A methionine on a charge-rich helix was the landmark of this site, with three residues from the nanobody's CDR2 gathered around it. Further along the surface, CDR3 lay across a hydrophobic patch built around a strand tryptophan. The target was a virulence factor domain-containing protein, possibly just one domain of it.

Target sequence: MAEVTVVFWRDIPAQVIVGKGRRGAKVQLTERFEQAIDRCAMKIGAKDADAYLAEWRKAPPYEAEGEQEDVARREAARLEAEYDTERLKALIASDGWAKA

Starting nanobody: QVQLVESGGALVQPGGSLRLSCAASGFTVRGSQMRWYRQAPGKEREWVATIGSLGGATAYEDSVKGRFTISRDDARNTVYLQMNSLKPEDTAVYYCAKADVDLETLTEDISWGQGTQVTVSS

Co-folded model of the target and the binder:
């Protein structure tokens, strides 16, 4: 079992981390996620490092079966599929927050 | 090794224009959040402008909106600050900065340039 942590800016995912420390596996999501985060941060007036930094968070970790590197790639692929174009547009429209 | 070298600072009259350049090495500007700060004598360094890591989104401090434009040239690995309608209160040392968020610790590390002096005076 491998421990998975997904890093978000507000409700937009950015990176998958599996394991701990510098030797854990990490997968950055594709550029469209970073573009969405940039748009939301600049749109809402995140004018300095403190405001921008405060919105980064780690989701509660969970367990997944497999080797660290394989789990990281698999979980990143799941997030890529889950957060399709329509979902990212909705997140951008809501300033990075998911709606009920 | 991250290095940022600012240039283009000068003495200019009120109402004038300057373009500052920030030549980057040791990293790729595309993919990095880049910022300009300034520090007037006796004051704390203050944020001026930010350009997002992938280039499209920008934000500005209120007093420079409409007068300053941050931009970048990924092919030249260079960031710019176009400054128009300069005022005496814009007099400061201007610093280019690279902002990194360590996603494991959720802390920010800023890499600074050495600065370029802009003086707006009659």
């Amino acid at each position: 079992m491998a421990e998975v942590t997904v890093v978000f800016w507000r409700d937009i995912p950015a990176q998958v981390i599996v394991g701990k420390g510098r030797r854990g596996a990490k997968v950055q999501l594709t550029e469209r996620f970073e573009q969405a985060i940039d748009r939301c941060a600049m749109k809402i007036g995140a004018k300095d490092a403190d405001a921008y930094l405060a919105e980064w968070r780690k989701a509660p970790p969970y367990e997944a079966e497999g080797e660290q590197e394989d789990v990281a790639r698999r979980e990143a692929a799941r997030l890529e599929a889950e957060y399709d174009t329509e979902r990212l547009k909705a997140l951008i429209a809501s300033d990075g927050w998911a709606k009920a | 090794q991250v290095q940022l070298v600012e240039s283009g600072g000068a003495l200019v009259q009120p109402g004038g224009s300057l373009r500052l350049s920030c030549a980057a090495s040791g990293f790729t500007v595309r993919g990095s959040q880049m910022r300009w700060y300034r520090q007037a004598p006796g004051k704390e360094r203050e944020w001026v402008a930010t350009i997002g890591s992938l280039g499209g989104a920008t934000a500005y401090e209120d007093s420079v909106k409409g007068r300053f434009t941050i931009s970048r040239d990924d092919a030249r690995n260079t960031v710019y600050l176009q400054m128009n309608s300069l005022k005496p209160e814009d007099t400061a040392v201007y610093y280019c900065a690279k902002a990194d968020v360590d996603l494991e610790t959720l802390t920010e590390d800023i890499s600074w340039g050495q600065g370029t002096q802009v003086t707006v005076s009659s």

Every structure and every change in binding described here was predicted by a computational model, not measured. Each mutant was made from the working design, the best one up to that point. Edits always refer to the binder, and numbering runs sequentially along each chain rather than following an antibody scheme.

## Mutant 1

A59V, L103I and T107A came together. Binder Ala59 had rested on target Met42, binder Leu103 on target Val7, Gln15 and Trp56, and binder Thr107 had grazed target Leu53. The mutant ranked far worse, and no reliable complex was predicted. Beta-branching may have fitted poorly at 59 or 103, but the effects could not be separated.

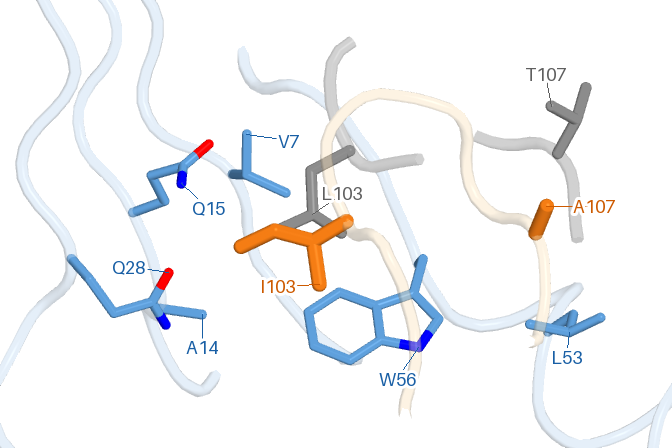
L103I and T107A near target Val7, Gln15, Leu53 and Trp56, with old side chains gray, new ones orange and target residues blue. Here and below, any dashes link polar atoms that lie close in one sampled model; the text goes by what most predictions agree on, which may be fewer bonds.

## Mutant 2

R30S replaced a CDR1 arginine that formed a salt bridge with target Glu31, and A57G removed a CDR2 methyl group from target Met42. This pair ranked worse. The serine found no lasting partner, the glycine only brushed Met42, and binder Ser53 and Leu54 lost some helix contacts, suggesting that CDR2 had loosened.

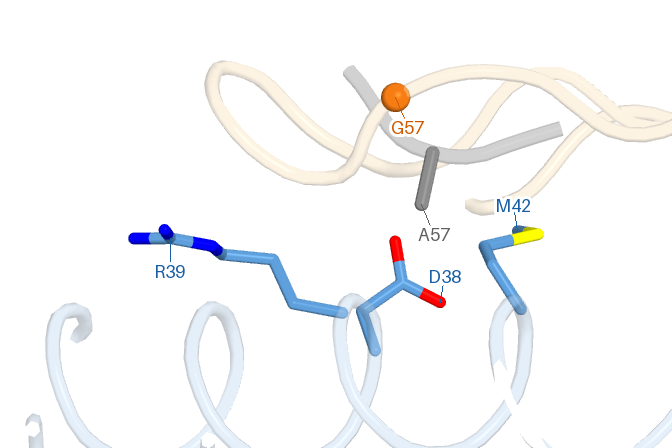
A57G beside target Asp38, Arg39 and Met42.

## Mutant 3

G52L alone changed a CDR2 glycine lying just within reach of target Asp38 and Met42. It ranked far worse, and the nanobody could not be placed with confidence. Probably the loop ran too close to the helix to admit leucine, or needed glycine's backbone freedom.

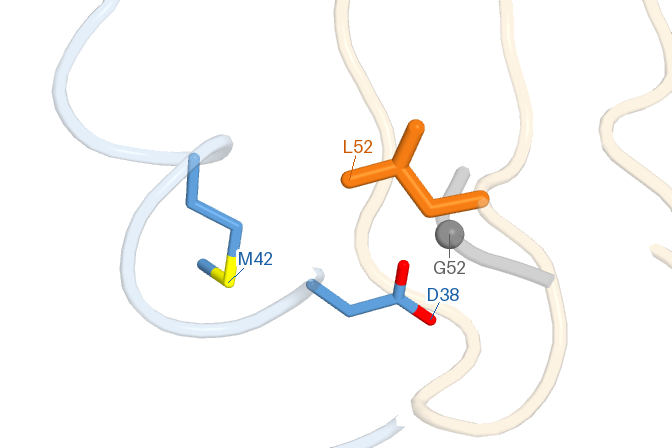
G52L beside target Asp38 and Met42.

## Mutant 4

L54G removed a CDR2 side chain that lay across target Glu31, Glu34 and Gln35. The ranking hardly moved. Glycine lost that packing but kept the backbone hydrogen bond to target Asp38, so leucine had apparently gained little from this polar stretch.

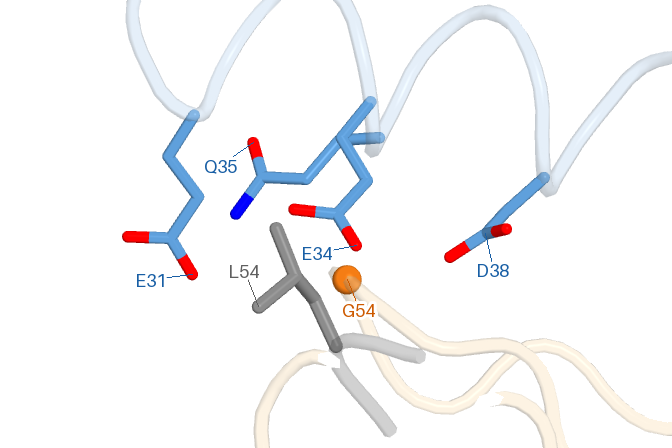
L54G with target Glu31, Glu34, Gln35 and Asp38.

## Mutant 5

The edits were S53K, A57V and E104N. The serine had hydrogen-bonded to target Glu34 and Asp38, the alanine had touched target Met42, and the glutamate had paired with target Lys26. The mutant ranked about the same. Binder Lys53 formed a salt bridge with target Glu34, and the valine reached target Arg39 as well as Met42. The asparagine lost the Lys26 bridge but kept a backbone bond to target Lys58. Gains and losses may have cancelled.

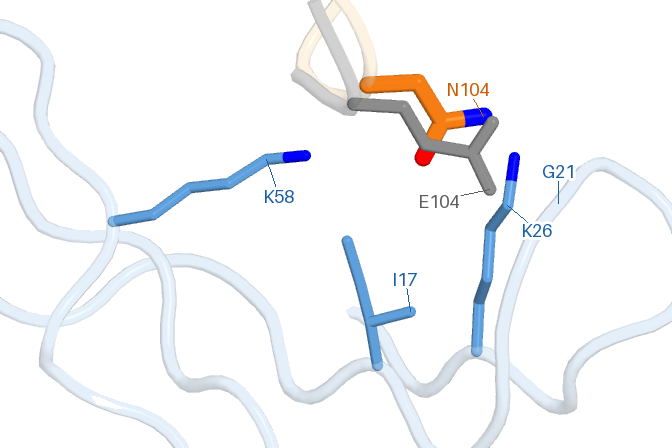
E104N with target Ile17, Lys26 and Lys58.

## Mutant 6

E108Q neutralized a CDR3 glutamate that leaned on target Leu53. It ranked better and became the working design. Glutamine leaned on the same leucine, so contacts alone did not explain the gain. Plausibly it helped to remove a negative charge from the edge of a hydrophobic patch, near target Asp50.

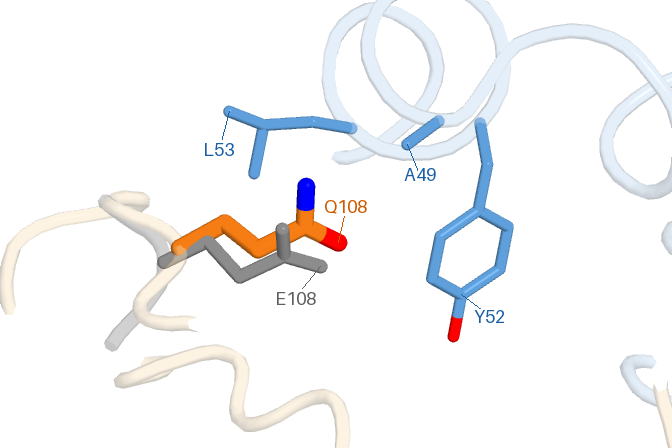
E108Q beside target Ala49, Tyr52 and Leu53.

## Mutant 7

G31A and R35S in CDR1 accompanied L106I in CDR3. The glycine had skimmed target Glu34 and the arginine target Ala49 and Tyr52, while the leucine had sat against target Trp56 and Arg57. The combination ranked far worse. With no dependable pose to inspect, the cause remained open.

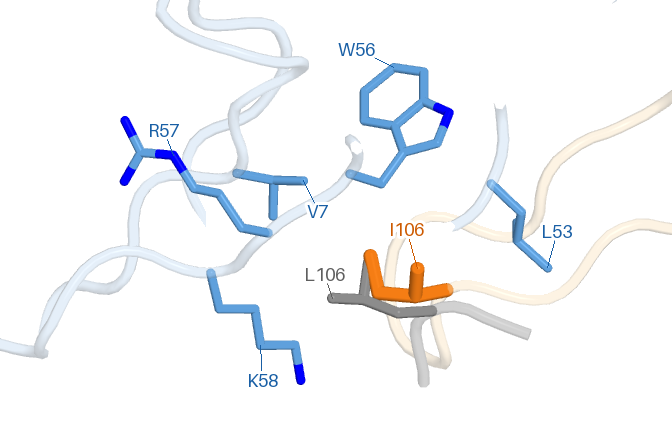
L106I with target Val7, Trp56 and Arg57.

## Mutant 8

A59I enlarged the alanine on target Met42, and L106I again reshaped the leucine on target Trp56 and Arg57. Together they ranked far worse. Binder Ile59 still met the methionine, but binder Thr50 lost it, and binder Ala57 left target Asp38. Of its two target partners, binder Ile106 kept only Trp56. Crowding around the methionine and poorer reach in CDR3 were both plausible causes.

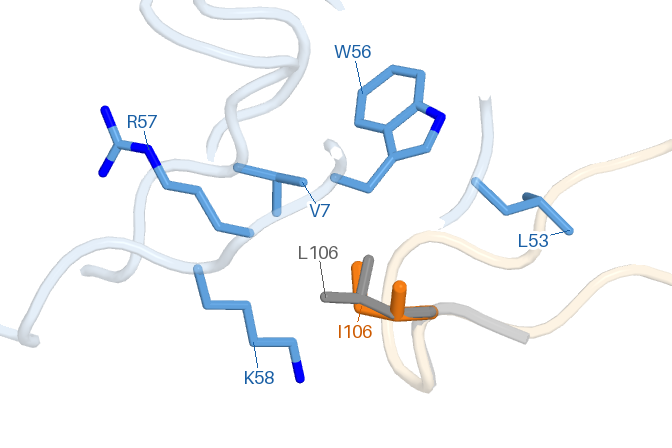
L106I near target Leu53, Trp56, Arg57 and Lys58.

## Mutant 9

Q108V put a short, branched side chain in place of the glutamine against target Leu53. The result ranked worse. Valine kept that contact, and binder Arg35 even gained hydrogen bonds to the target backbone from Gly45 to Lys47. The contacts offered no clear explanation, though the position may have preferred a longer side chain.

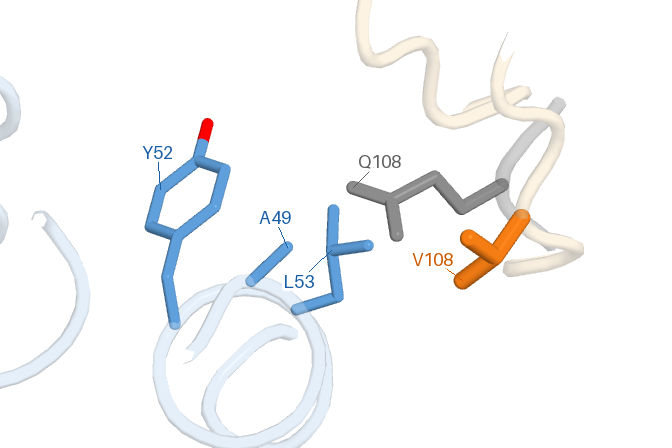
Q108V beside target Ala49, Tyr52 and Leu53.

## Mutant 10

G56D and A99G changed residues with no regular target partner, while Q108L changed the glutamine on target Leu53. This mutant ranked level with the working design. The aspartate bonded to target Gln35 and Arg39, the leucine spread over target Ala49, Asp50 and Leu53, and the new glycine stayed out of contact. The added interactions may have been offset by the cost of burying polar groups or loosening CDR3.

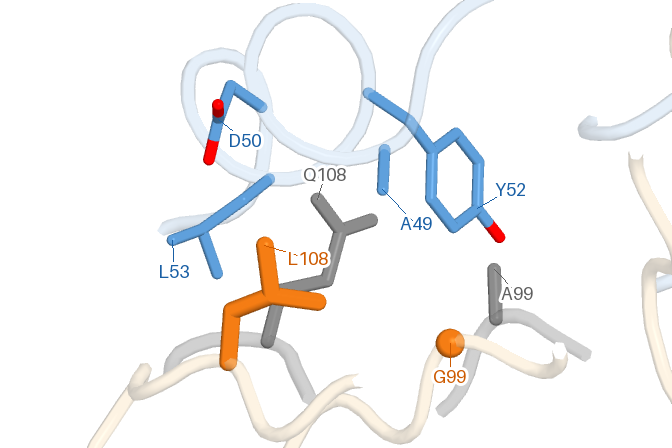
Q108L and A99G with target Ala49, Asp50, Tyr52 and Leu53.

## Mutant 11

Q33W, E104T and L106N were combined. The glutamine had lightly touched target Met42 and Tyr52, the glutamate had bonded to target Lys26 and Lys58, and the leucine had covered target Trp56 and Arg57. The mutant ranked worse. Binder Trp33 nestled against target Asp38, Ala41, Met42, Gly45 and Tyr52, but the threonine lost the glutamate's bonds and the asparagine left target Trp56. The CDR3 losses probably outweighed anything the new ring offered.

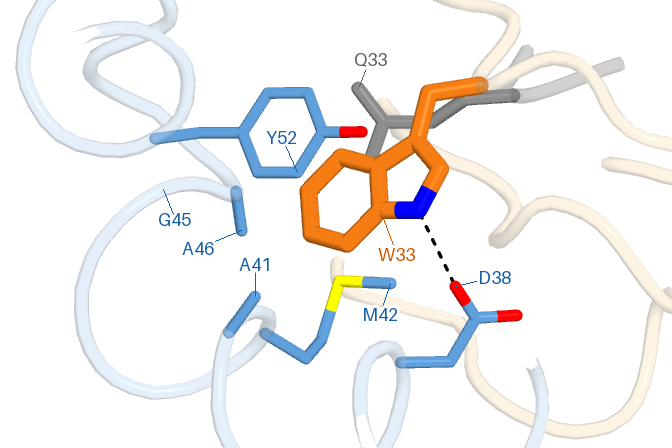
Q33W among target Asp38, Ala41, Met42 and Tyr52.

## Mutant 12

L54Y replaced the leucine over target Glu31, Glu34 and Gln35, and D109T replaced a CDR3 aspartate with no persistent contact. The pair ranked better, and both were carried forward. Tyrosine covered the same residues, although hydrogen bonds from binder positions 53 and 54 to target Asp38 were lost. Threonine remained off the interface. A flat ring may have suited those long polar side chains, though removing the aspartate's charge could also have helped.

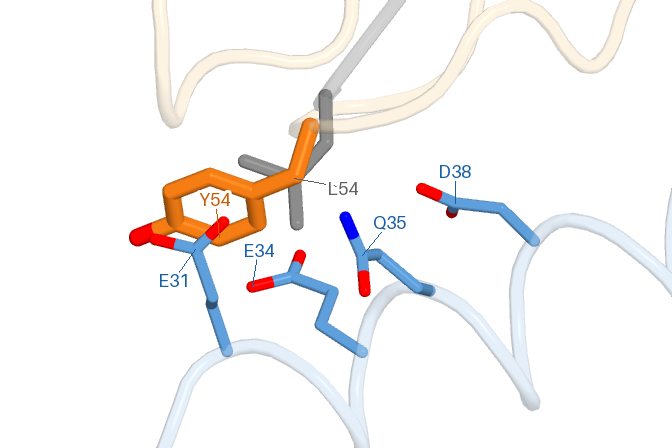
L54Y with target Glu31, Glu34, Gln35 and Asp38.

## Mutant 13

Y54S took that ring away from target Glu31, Glu34 and Gln35. It ranked worse. Serine hydrogen-bonded to target Asp38 through both backbone and side chain, but retained packing only with Gln35. Since this edit stood alone, it suggested that the ring's coverage was worth more than those bonds.

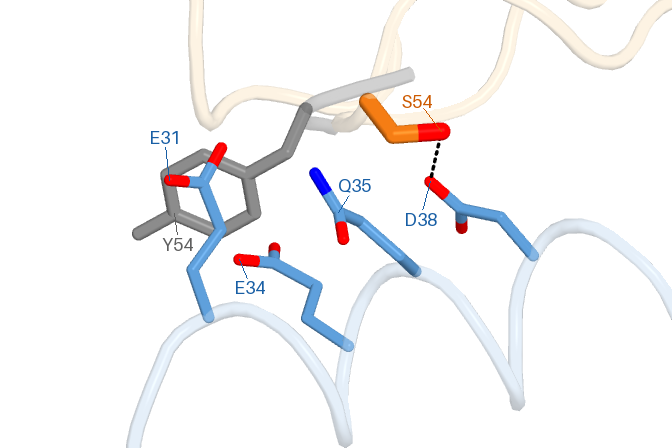
Y54S beside target Glu31, Glu34, Gln35 and Asp38.

## Mutant 14

R35W, S53Y and E104W introduced three aromatics. The arginine had rested on target Ala49, the serine had bonded to target Glu34 and Asp38, and the glutamate had engaged target Ile17, Lys26 and Lys58. They ranked far worse. Each ring found partners: binder Trp35 and Tyr53 both reached target Tyr52, and binder Trp104 lay on target Ile17, Lys20 and Gly21. However, the salt bridges to target Lys26 and Glu31 disappeared, and the combined bulk may have shifted the binder's seating.

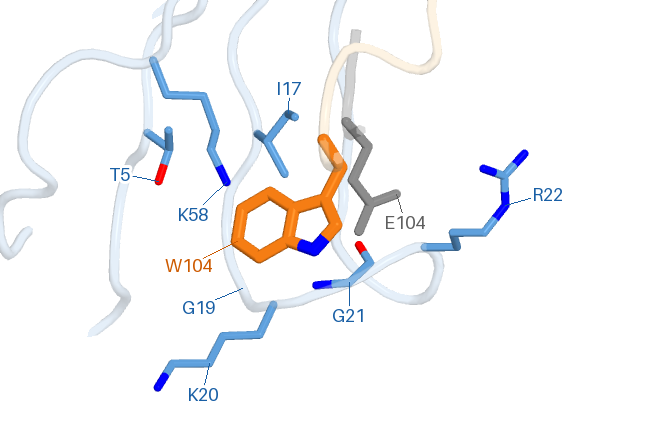
E104W near target Ile17, Lys20, Gly21 and Lys58.

## Mutant 15

Y54K, A59F and E104G altered the tyrosine on the target helix, the alanine on target Met42 and the glutamate paired with target Lys26. This set ranked far worse and yielded no trustworthy complex. Enlarging binder position 59 was again a suspect, though never tested alone.

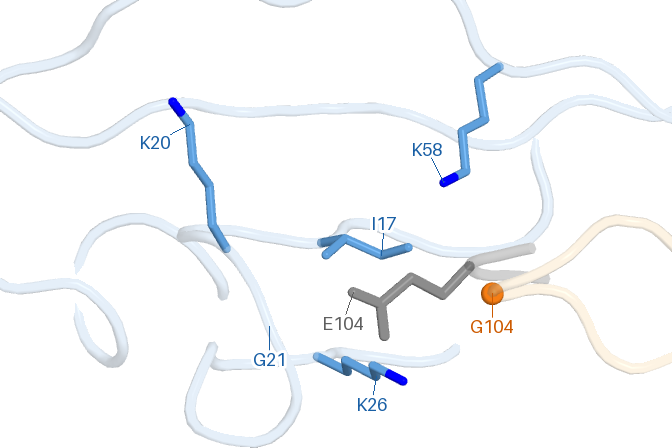
E104G with target Ile17, Lys26 and Lys58.

## Mutant 16

R35S, S53V and E104D changed the arginine on target Ala49, the serine bonded to target Glu34 and the glutamate bridging to target Lys26. The mutant ranked far worse. Aspartate preserved the bridge, whereas binder Ser35 lost touch with the target and the valine gave up Glu34 while pressing on target Asp38. Suspicion fell partly on position 35, since every mutant lacking that arginine had fared badly.

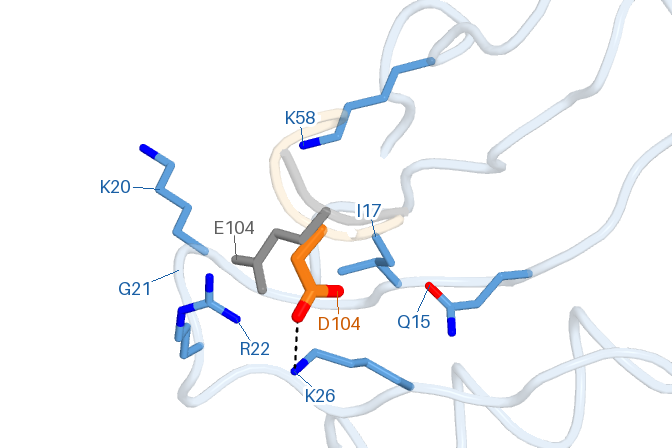
E104D among target Gln15, Ile17, Lys26 and Lys58.

## Mutant 17

R30K, Y54S and V101I replaced the arginine paired with target Glu31, the tyrosine on the helix and the valine on target Leu53 and Trp56. The trio ranked worse. Lysine kept the salt bridge and isoleucine added target Tyr52, while serine again traded packing for bonds to target Asp38. Y54S had lowered the ranking by itself and could have accounted for this result.

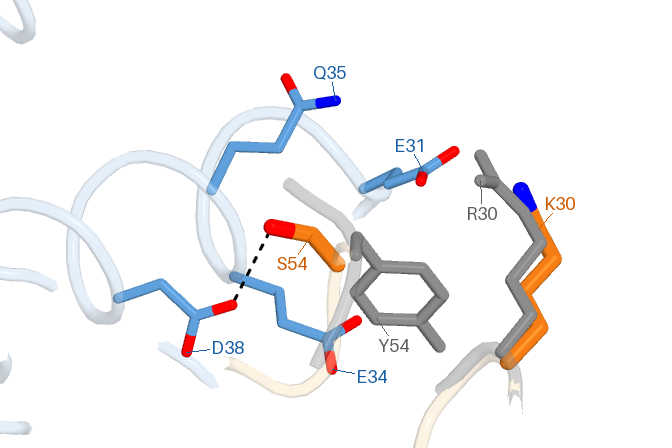
Y54S and R30K with target Glu31, Glu34, Gln35 and Asp38.

## Mutant 18

A57I enlarged an alanine that by then touched target Asp38, Arg39 and Met42. Isoleucine ranked worse. Its partners were unchanged, leaving the reason uncertain. Valine had been tolerated alongside other edits, so the larger hydrophobe may have exceeded what this partly charged spot could accommodate.

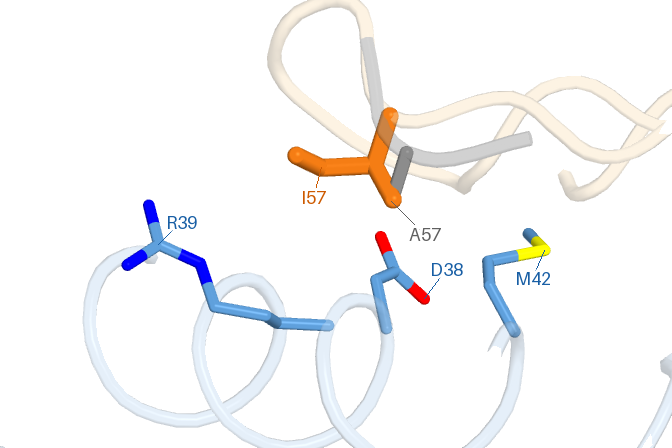
A57I beside target Asp38, Arg39 and Met42.

## Mutant 19

R30A, Y54H and A57D came together. The arginine had bridged to target Glu31, the tyrosine had covered target Glu31, Glu34 and Gln35, and the alanine had touched target Asp38, Arg39 and Met42. The mutant ranked better, and all three edits were kept.

Histidine preserved the ring packing, hydrogen-bonded to Glu31 and restored the backbone bond to Asp38. Binder Ala30 made no stable contact, and binder Asp57 rested on target Met42. Elsewhere, binder Gln33 engaged target Asp38 and Tyr52, while binder Ser53 and Ala59 let go of target Glu34 and Met42, respectively. Histidine may have made the arginine's bridge dispensable, but no single edit could be credited.

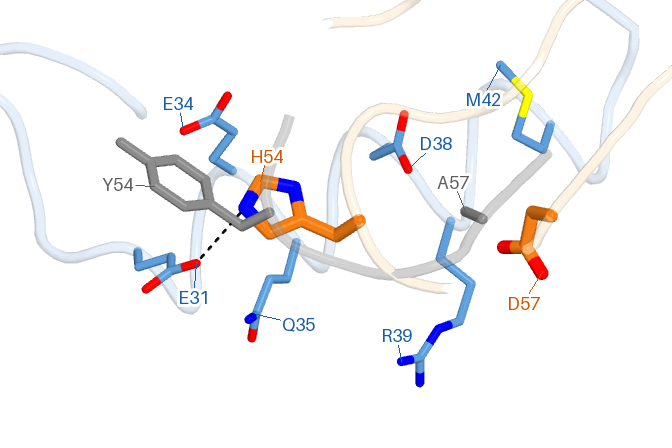
Y54H and A57D with target Glu31, Glu34, Gln35, Asp38 and Met42.

## The resulting design

Mutant 19 was the best overall, ranking far better than the start with a confidently predicted interface. Its net edits were R30A, L54H, A57D, E108Q and D109T.

Final nanobody: QVQLVESGGALVQPGGSLRLSCAASGFTVAGSQMRWYRQAPGKEREWVATIGSHGGDTAYEDSVKGRFTISRDDARNTVYLQMNSLKPEDTAVYYCAKADVDLETLTQTISWGQGTQVTVSS

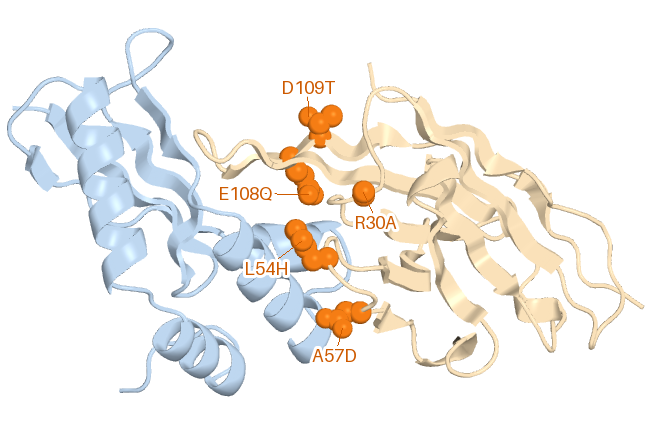
The whole final complex, with the target pale blue, the binder pale orange and side chains that differ from the start as orange spheres.

## What the target wanted

Along the target helix, the predictions favored a polar ring, histidine or tyrosine, at binder position 54, with binder Gln33 and Ser53 hydrogen-bonding to target Asp38. Around target Met42 they favored compact binder residues: Thr50, Gly52, Ala59, and alanine or aspartate at 57. Binder Arg35, Tyr37 and Trp47 held the target segment from Lys47 to Ala49.

In CDR3, the favored designs kept hydrophobic Val101, Leu103 and Leu106 over the target's Val7, Leu53 and Trp56 patch, with neutral glutamine at 108 preferred to glutamate or valine. Binder Glu104 paired with target Lys26, although one mutant lost that bridge without a net penalty.

The clearest things to avoid were leucine at binder position 52, isoleucine at 57 and serine in place of the ring at 54. Enlarging Ala59 or replacing Arg35 or Leu106 in the binder also went with weaker predicted binding, though only in combined edits. Extra contacts alone were a poor guide to which design would rank better.